Client: How does a binder grip a helical surface where oily and aromatic side chains lie among charged ones? My target is an HTH dtxR-type domain-containing protein from Thermotogae.

Target: MGISESLEDYLKSVYQIQIEKDFARVKDVVEILGVKTSSVISALKKLSENGLVDYEKYRYIRLTQAGLMQASLLFEKHNSLKTFLEEVLYIESRKAGELAHGLEHHLNQELLTKMEAVTRFFAEDPELLKKLQTYVDDYEKESQVTLDRQESGKVYRVEAVRGDPELKRRLLSMGVLPGTEIFLEAIAPLGDPIEIKVRGYRLSLRKKEARAVVVESI

Starting nanobody: QGQLVESGGGLVQPGGSLRLSCADAGDIFAFIVMAWYRQAPGKERELVARIFPFGRIYYADFVKGRFTISRDNAKSTLYLQMNSLKPEDTAMYYCARGLDVSPRGPENAYWGQGTRVTVSA

Predicted complex (target, then binder):
Amino acid sequence: MGISESLEDYLKSVYQIQIEKDFARVKDVVEILGVKTSSVISALKKLSENGLVDYEKYRYIRLTQAGLMQASLLFEKHNSLKTFLEEVLYIESRKAGELAHGLEHHLNQELLTKMEAVTRFFAEDPELLKKLQTYVDDYEKESQVTLDRQESGKVYRVEAVRGDPELKRRLLSMGVLPGTEIFLEAIAPLGDPIEIKVRGYRLSLRKKEARAVVVESI
Amino acid sequence: QGQLVESGGGLVQPGGSLRLSCADAGDIFAFIVMAWYRQAPGKERELVARIFPFGRIYYADFVKGRFTISRDNAKSTLYLQMNSLKPEDTAMYYCARGLDVSPRGPENAYWGQGTRVTVSA
């Protein structure tokens, strides 16, 4: 049975309460979801119309067999997503849980099975998992915002200076330091050189040199 | 009532076997995630194995094929067959349900009282 993403959240909340307390009350759902009582009652009526909950006014709420089946699948999707994000992609546990919640409603059975297979593959080979995680780290660093990719006429803050030790020392000695603000004054027609203003002084950088300067927009 | 009652622990020699059981009196057993956790003296509680309603199973790395989790939905009972036991498997073993769906975190999950497993020469 297909129901809206909003209704799936209500179904999941009743499931969670029922696991802990054997049955749910409207106030329990209000507490978990932080929504109005009228919204909860409206959602329970729709879930009842879909055959997923047993609900009558002034009575406790329980999932039907169909409701338990559908809610348990949502739970399985959540756990599979969180495990993948946390163990394979090493995302922090709280953040992984938030992302899993946002994505679980869109995960079909095929993707769930494949994601679990990938997760188990790496769990069984810690050395390969470490190799993957190192690769991902390097890829992310290559995607960092660098000065050579920026527009002229704007101010940027230096986050980091990278590259070989000689280049790094030269840039640092000229005042291109983490925390320093720079104004990208001009870029030559071929993208090289790049003219910047730092602490009142003009500096001309080659594109290769500007690539070593990691910046954030102000 | 939903009480979880573990049994089957005991004293066993290295290389021995034990079968742990966890009875759940509730009527939703077939539709929830069930798990075994363990806690050795002075250590934090750690996952041993997890079984999902649709039959997916996860084992901790230290299990290395020695333990098997299973469920019998007709009896509302969770099992852990432990073979090739080692001294480092000595711990209190806990049955748990619904850990990953608890809105208040693991400490608000539904736990049993535990059954002790001791592996010593």

Consultant: It has to cover the oily patches without stranding charges away from water. At the start, CDR1 lies against the target's Tyr15, Ile19, Leu68 and Met69, while CDR2 reaches its Glu76 and Glu116. Numbering is sequential along each chain, not by antibody convention. All structures and binding effects here are computed, not measured.

Client: Does isoleucine 32 to valine improve the fit?

Consultant: No, predicted binding is about unchanged. The shorter CDR1 side chain gives up the target's Tyr15 but still meets its Ile19. The starting design remains the current lead.

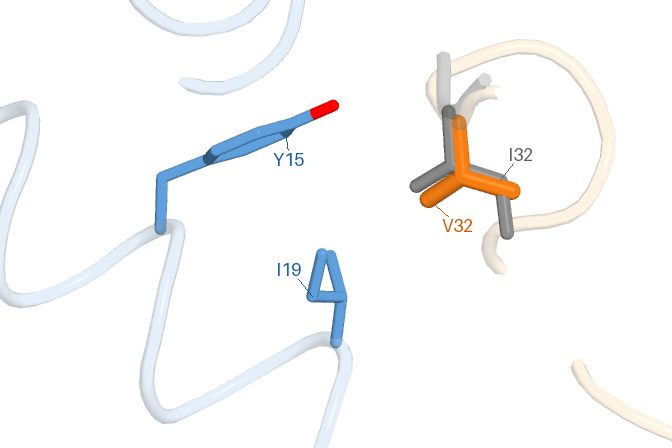
Isoleucine 32 to valine beside target Tyr15 and Ile19, with the old side chain gray, the new one orange and target residues blue. In every panel, a dashed line is a polar contact in that particular model; some don't hold up in repeat predictions, and the text doesn't count them.

Client: How is binding affected by aspartate 100 to leucine with proline 103 to tryptophan?

Consultant: Hardly at all, in the prediction. In CDR3, Asp100 only grazes the target's Asp-like amide residue Asn79, and Pro103 has no lasting partner. Leu100 reaches the target's Phe75 and Trp103 its His78, yet the added packing brings no clear benefit, so neither stays.

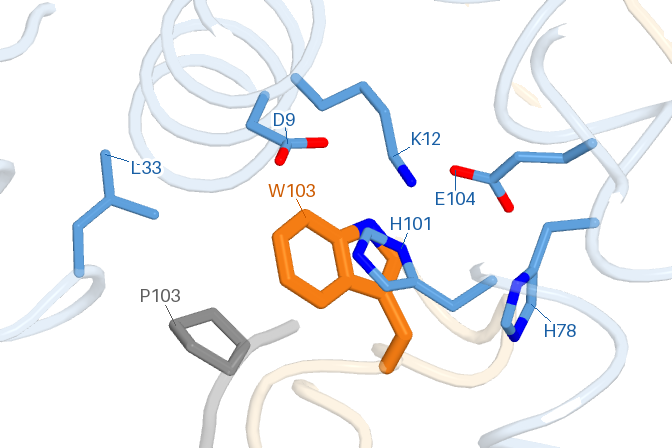
Proline 103 to tryptophan near target Lys12 and His78, with the old binder overlaid on the new pose.

Client: What follows from phenylalanine 31 to tyrosine with leucine 99 to threonine?

Consultant: Improvement, as modelled. Tyr31 stays against the target's Leu68 and Met69, though it loses Gln65 and a backbone hydrogen bond to Tyr15. In CDR3, Thr99 settles against the target's Tyr15, Ile19 and Phe75, where leucine had no stable contact. Either substitution could be responsible, and this mutant becomes the current lead.

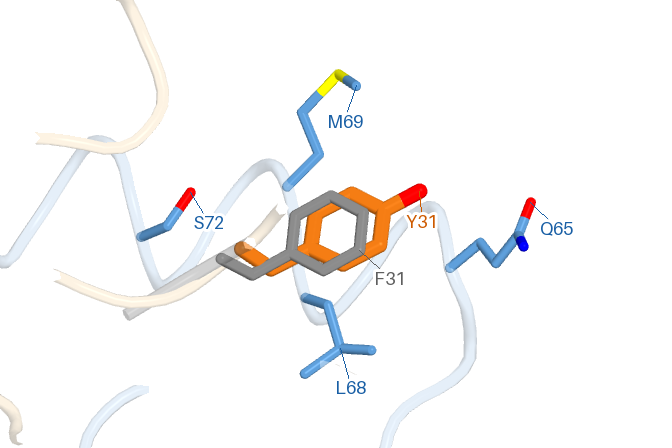
Phenylalanine 31 to tyrosine beside target Gln65, Leu68, Met69 and Ser72.

Client: Does the binder attach better after aspartate 100 to leucine alone?

Consultant: No, it is predicted to attach about as before. Either side chain merely brushes the target's Asn79, so the charge seems to matter little. Asp100 stays.

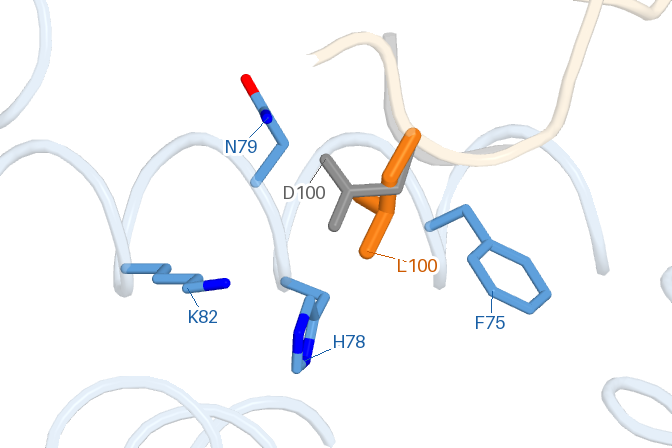
Aspartate 100 to leucine near target Phe75 and Asn79.

Client: I'm curious whether arginine 56 to isoleucine holds the target more firmly.

Consultant: No, about as firmly, by prediction. Arg56, in CDR2, forms salt bridges with the target's Glu76 and Glu116 and a hydrogen bond to its Thr113. Isoleucine keeps only the packing against those glutamates, while the binder's Phe54 and Tyr58 gain contacts that may compensate. The current lead stands.

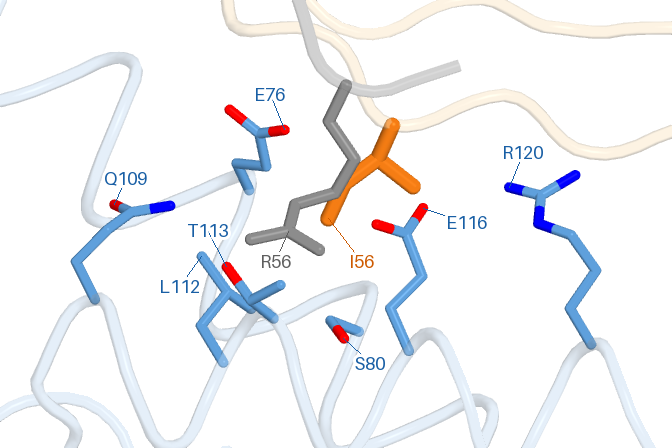
Arginine 56 to isoleucine near target Glu76, Thr113 and Glu116.

Client: Does proline 103 to aspartate with asparagine 108 to leucine improve complementarity?

Consultant: No, predicted binding worsens greatly. Beforehand, Pro103 has no regular partner and Asn108 only skims the target's Glu20. The mutant cannot be placed reliably on the target, so contacts don't explain the drop. It is discarded.

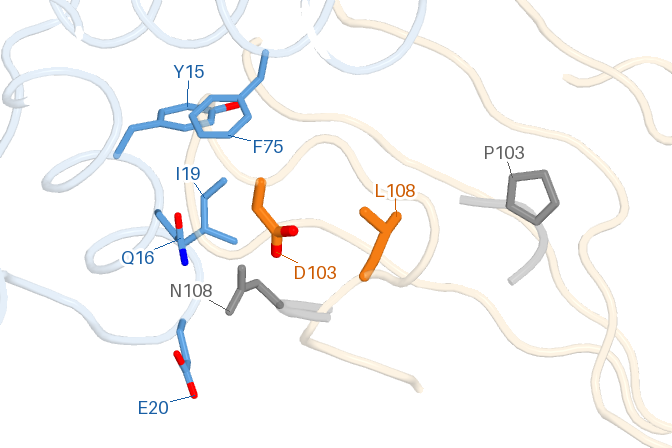
Proline 103 to aspartate and asparagine 108 to leucine, overlaid on the earlier pose near target Gln16 and Glu20.

Client: What does serine 102 to leucine with proline 103 to aspartate do to binding?

Consultant: It helps, in the prediction, and both are carried forward. These previously idle CDR3 positions now engage: Leu102 lies against the target's Lys12, Gln16 and Ile32, while Asp103 hydrogen-bonds to its His78 and pairs with its positively charged Lys82. The binder's Asn108 also gains a backbone hydrogen bond to target Gln16. Since Asp103 is acceptable here, Leu108 may have caused the previous decline.

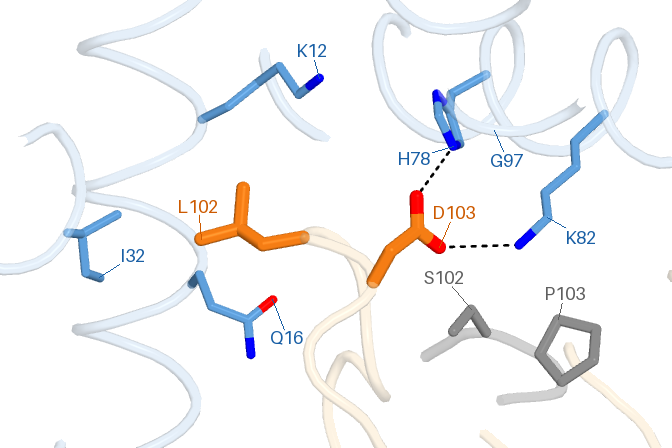
Serine 102 to leucine and proline 103 to aspartate near target Lys12, Gln16, His78 and Lys82, with the old binder overlaid on the new pose.

Client: A verdict on phenylalanine 54 to valine?

Consultant: Improvement, as computed, making this the current lead. The CDR2 ring rested on the target's Met69 and Leu73, whereas valine scarcely reaches its Met69 and Glu76. A salt bridge from the binder's Arg104 to target Glu20 also disappears. These losses don't account for the gain.

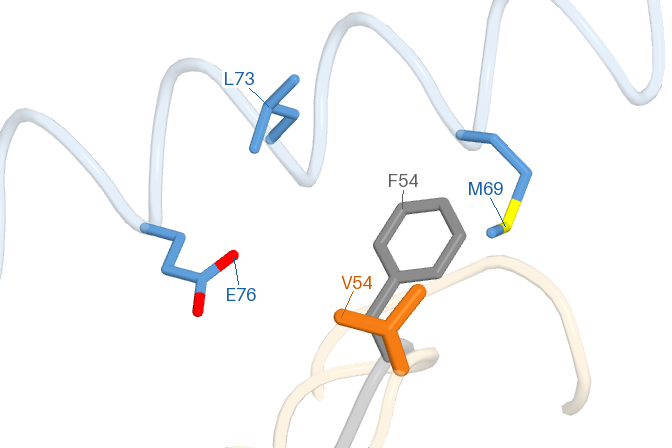
Phenylalanine 54 to valine beside target Met69, Leu73 and Glu76.

Client: Could you say whether it attaches better with phenylalanine 52 to tyrosine and asparagine 108 to tyrosine?

Consultant: No, it is predicted to attach far less well. In the current lead, Phe52 nestles against the target's Phe75, Glu76 and Asn79, and Asn108 has its backbone bond to target Gln16. The mutant has no dependable placement and is dropped. Position 108 is again suspect, but its effect isn't isolated.

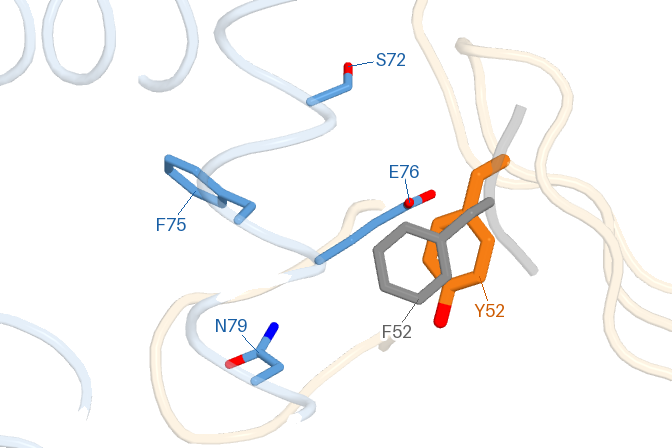
Phenylalanine 52 to tyrosine beside target Phe75, Glu76 and Asn79.

Client: Is the target held more firmly after glycine 98 to proline?

Consultant: Yes, more firmly, as modelled. Glycine hardly reaches the target's Phe75, while proline's ring presses against it and may also stiffen CDR3. The binder's Val33 and Thr99 gain packing with target Ser72 and Glu20, respectively. Pro98 joins the current lead.

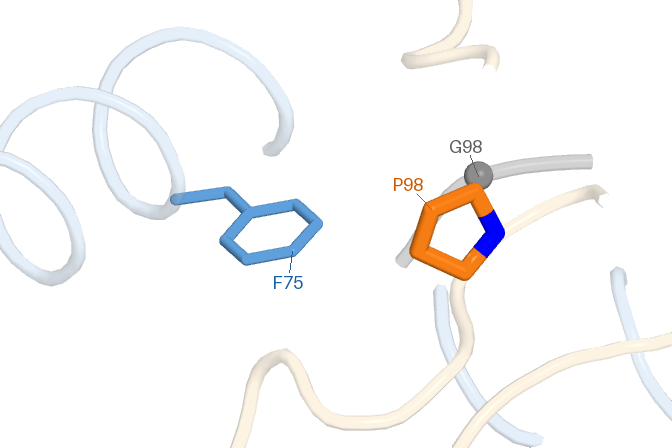
Glycine 98 to proline beside target Phe75.

Client: Does proline 53 to histidine improve the interface?

Consultant: No, predicted binding worsens, so proline stays. Both residues touch the target's Met69 and Ser72, although the binder's Thr99 loses target Glu20. Proline's rigidity may help to shape CDR2.

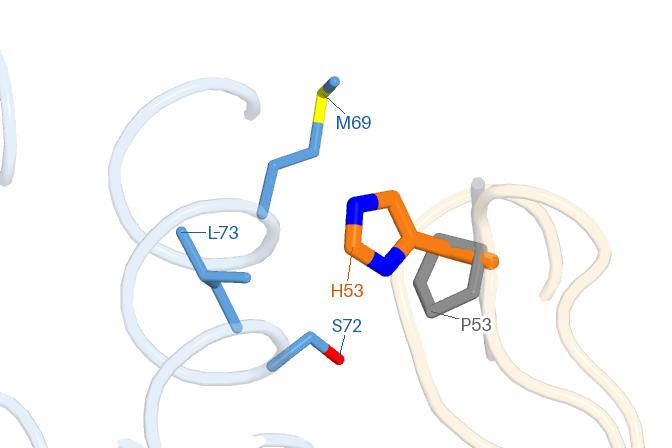
Proline 53 to histidine beside target Met69, Ser72 and Leu73.

Client: How is binding affected by arginine 104 to leucine?

Consultant: Negatively, by prediction. Arg104 has no persistent partner, and leucine finds the target's Asn79, but the binder shifts. Among the rearranged contacts, its Tyr31 loses a backbone hydrogen bond to target Ser72, and its Ile32 leaves target Tyr15. The shift seems to cost more than it gains, and Arg104 stays.

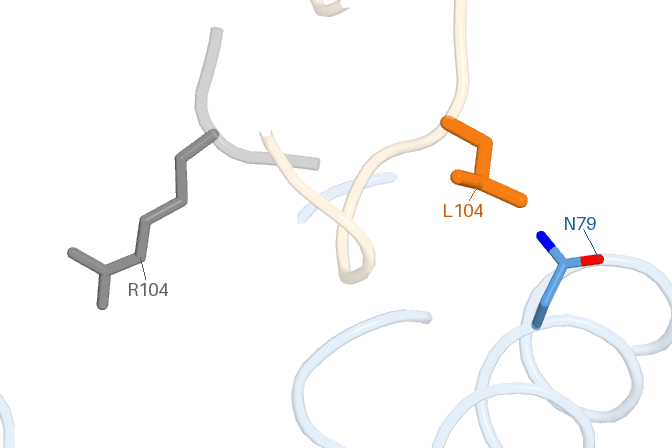
Arginine 104 to leucine near target Asn79, with the old binder overlaid on the new pose.

Client: Your verdict on arginine 56 to tyrosine?

Consultant: Improvement, in the prediction. Tyrosine gives up the salt bridges to the target's Glu76 and Glu116 but still lies against both. Isoleucine did likewise without benefit, so a broad ring with a polar tip may suit this acidic patch better. Tyr56 is carried forward.

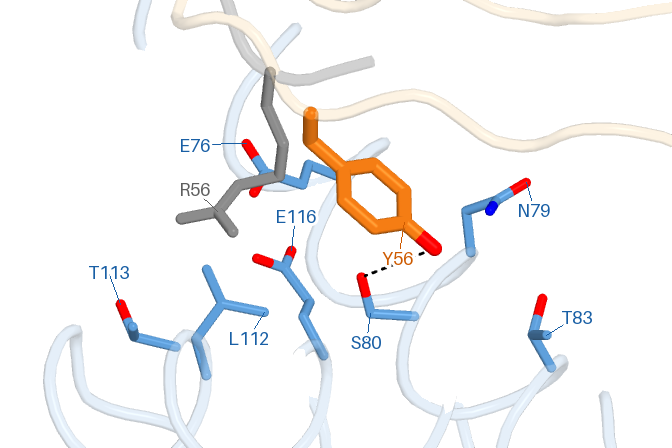
Arginine 56 to tyrosine near target Glu76 and Glu116.

Client: Does it attach better with arginine 50 to leucine and proline 98 to tryptophan?

Consultant: No, far less well, as computed. Arg50, in CDR2, leans on the target's Phe75 and hydrogen-bonds to its Asn79; leucine does neither. Trp98 touches both, but the binder's Val33 loses its hold on target Tyr15 and Ser72. Lost bonding, added bulk or both could be responsible, and neither substitution stays.

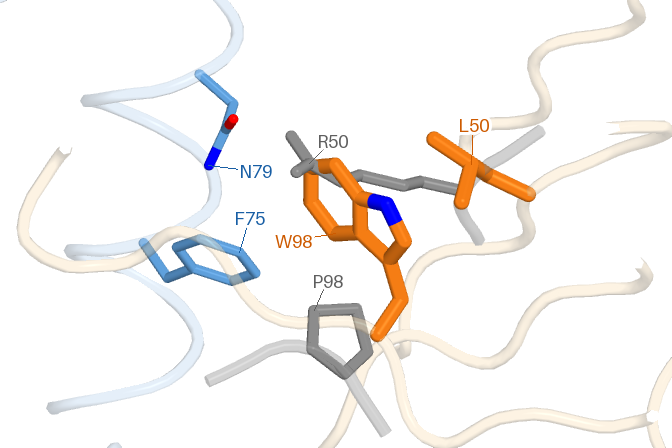
Proline 98 to tryptophan and arginine 50 to leucine beside target Phe75 and Asn79.

Client: I wonder whether aspartate 103 to glutamine gives a firmer hold.

Consultant: No, a far weaker one is predicted. Neutral glutamine loses the hydrogen bond to the target's His78 and the salt bridge to its Lys82, and the binder's Val33 and Tyr58 lose packing too. This suggests that the carboxylate anchors CDR3. Asp103 stays.

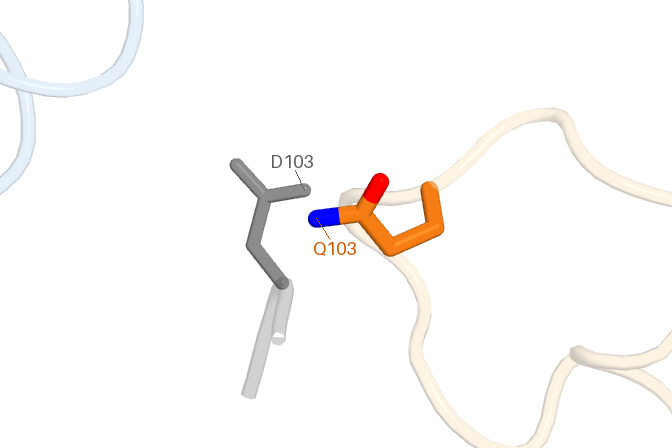
Aspartate 103 to glutamine, with the old binder overlaid on the new pose.

Client: Does tyrosine 31 to aspartate improve complementarity?

Consultant: No, predicted binding worsens sharply, and no trustworthy pose emerges. By now Tyr31 covers the target's Gln65, Leu68 and Met69, with a hydrogen bond to Gln65 and a backbone one to Ser72. A small charged group probably suits this largely oily patch poorly, so tyrosine remains.

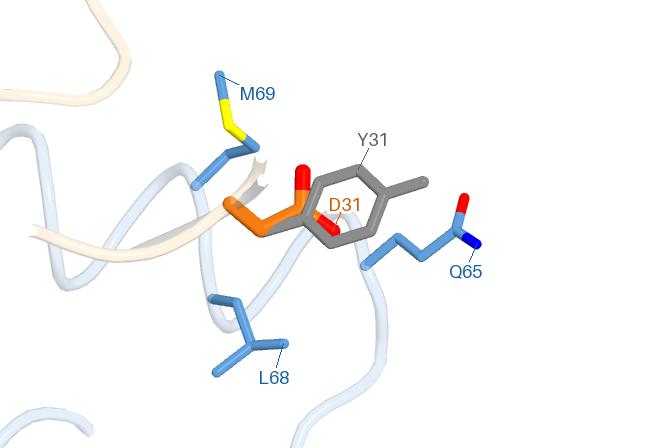
Tyrosine 31 to aspartate, overlaid on the earlier pose beside target Gln65, Leu68 and Met69.

Client: How does arginine 50 to tyrosine affect binding?

Consultant: Very negatively, as modelled. Tyrosine still hydrogen-bonds to the target's Asn79 but loses its Phe75, and the binder shifts, breaking CDR1 bonds to target Gln65 and Ser72. Flexible arginine may combine packing and bonding in a way that a rigid ring cannot. The current lead stands.

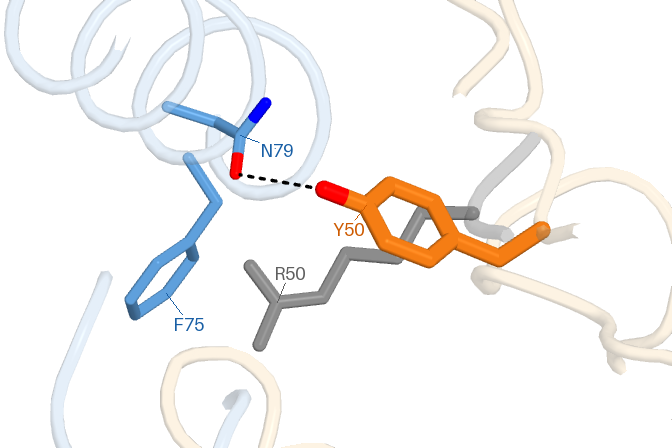
Arginine 50 to tyrosine beside target Phe75 and Asn79.

Client: Tyrosine 56 to leucine with arginine 104 to glycine?

Consultant: Decline, and a large one, by prediction. Leu56 still meets the target's Glu76 and Glu116, while Gly104 loses arginine's faint touch on its Asp9, Ile32 and Leu33. The binder's Val33 loses packing, and its Tyr58 a hydrogen bond to target Glu87. The substitutions' effects can't be separated, and both are dropped.

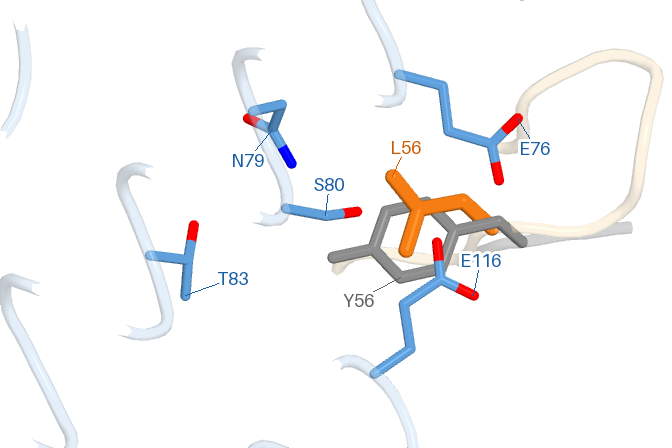
Tyrosine 56 to leucine near target Glu76 and Glu116.

Client: Which design comes out best overall?

Consultant: The one carrying Tyr31, Val54, Tyr56, Pro98, Thr99, Leu102 and Asp103. It is predicted to bind far better than the start, with a confidently modelled interface.

Its sequence: QGQLVESGGGLVQPGGSLRLSCADAGDIFAYIVMAWYRQAPGKERELVARIFPVGYIYYADFVKGRFTISRDNAKSTLYLQMNSLKPEDTAMYYCARPTDVLDRGPENAYWGQGTRVTVSA

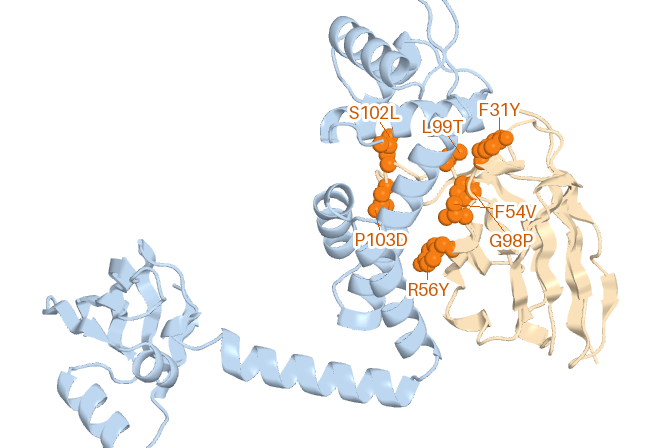
The whole complex, with the target pale blue, the binder pale orange and side chains that differ from the start as orange spheres.

Client: So what does this target want from a binder?

Consultant: The predictions favor close packing across the helices, secured by well-placed polar groups. They favor an aromatic ring at binder position 31 over target Leu68 and Met69, and Arg50, Phe52 and Pro98 around target Phe75, with the arginine also bonding to Asn79. Position 103 prefers aspartate, facing target His78 and Lys82. At position 56, tyrosine does better against the target's glutamates than arginine, so opposite charges aren't always the best match. Position 54 prefers valine to phenylalanine. Thr99 and Leu102 add packing around target Ile19 and Lys12, though neither is assessed alone.

The predictions argue against aspartate at binder position 31, neutralizing Asp103, or replacing Arg50, Pro53, Arg104 and, less certainly, Asn108. Extra hydrophobic contact is no guarantee of better predicted binding, especially if it moves the rest of the binder.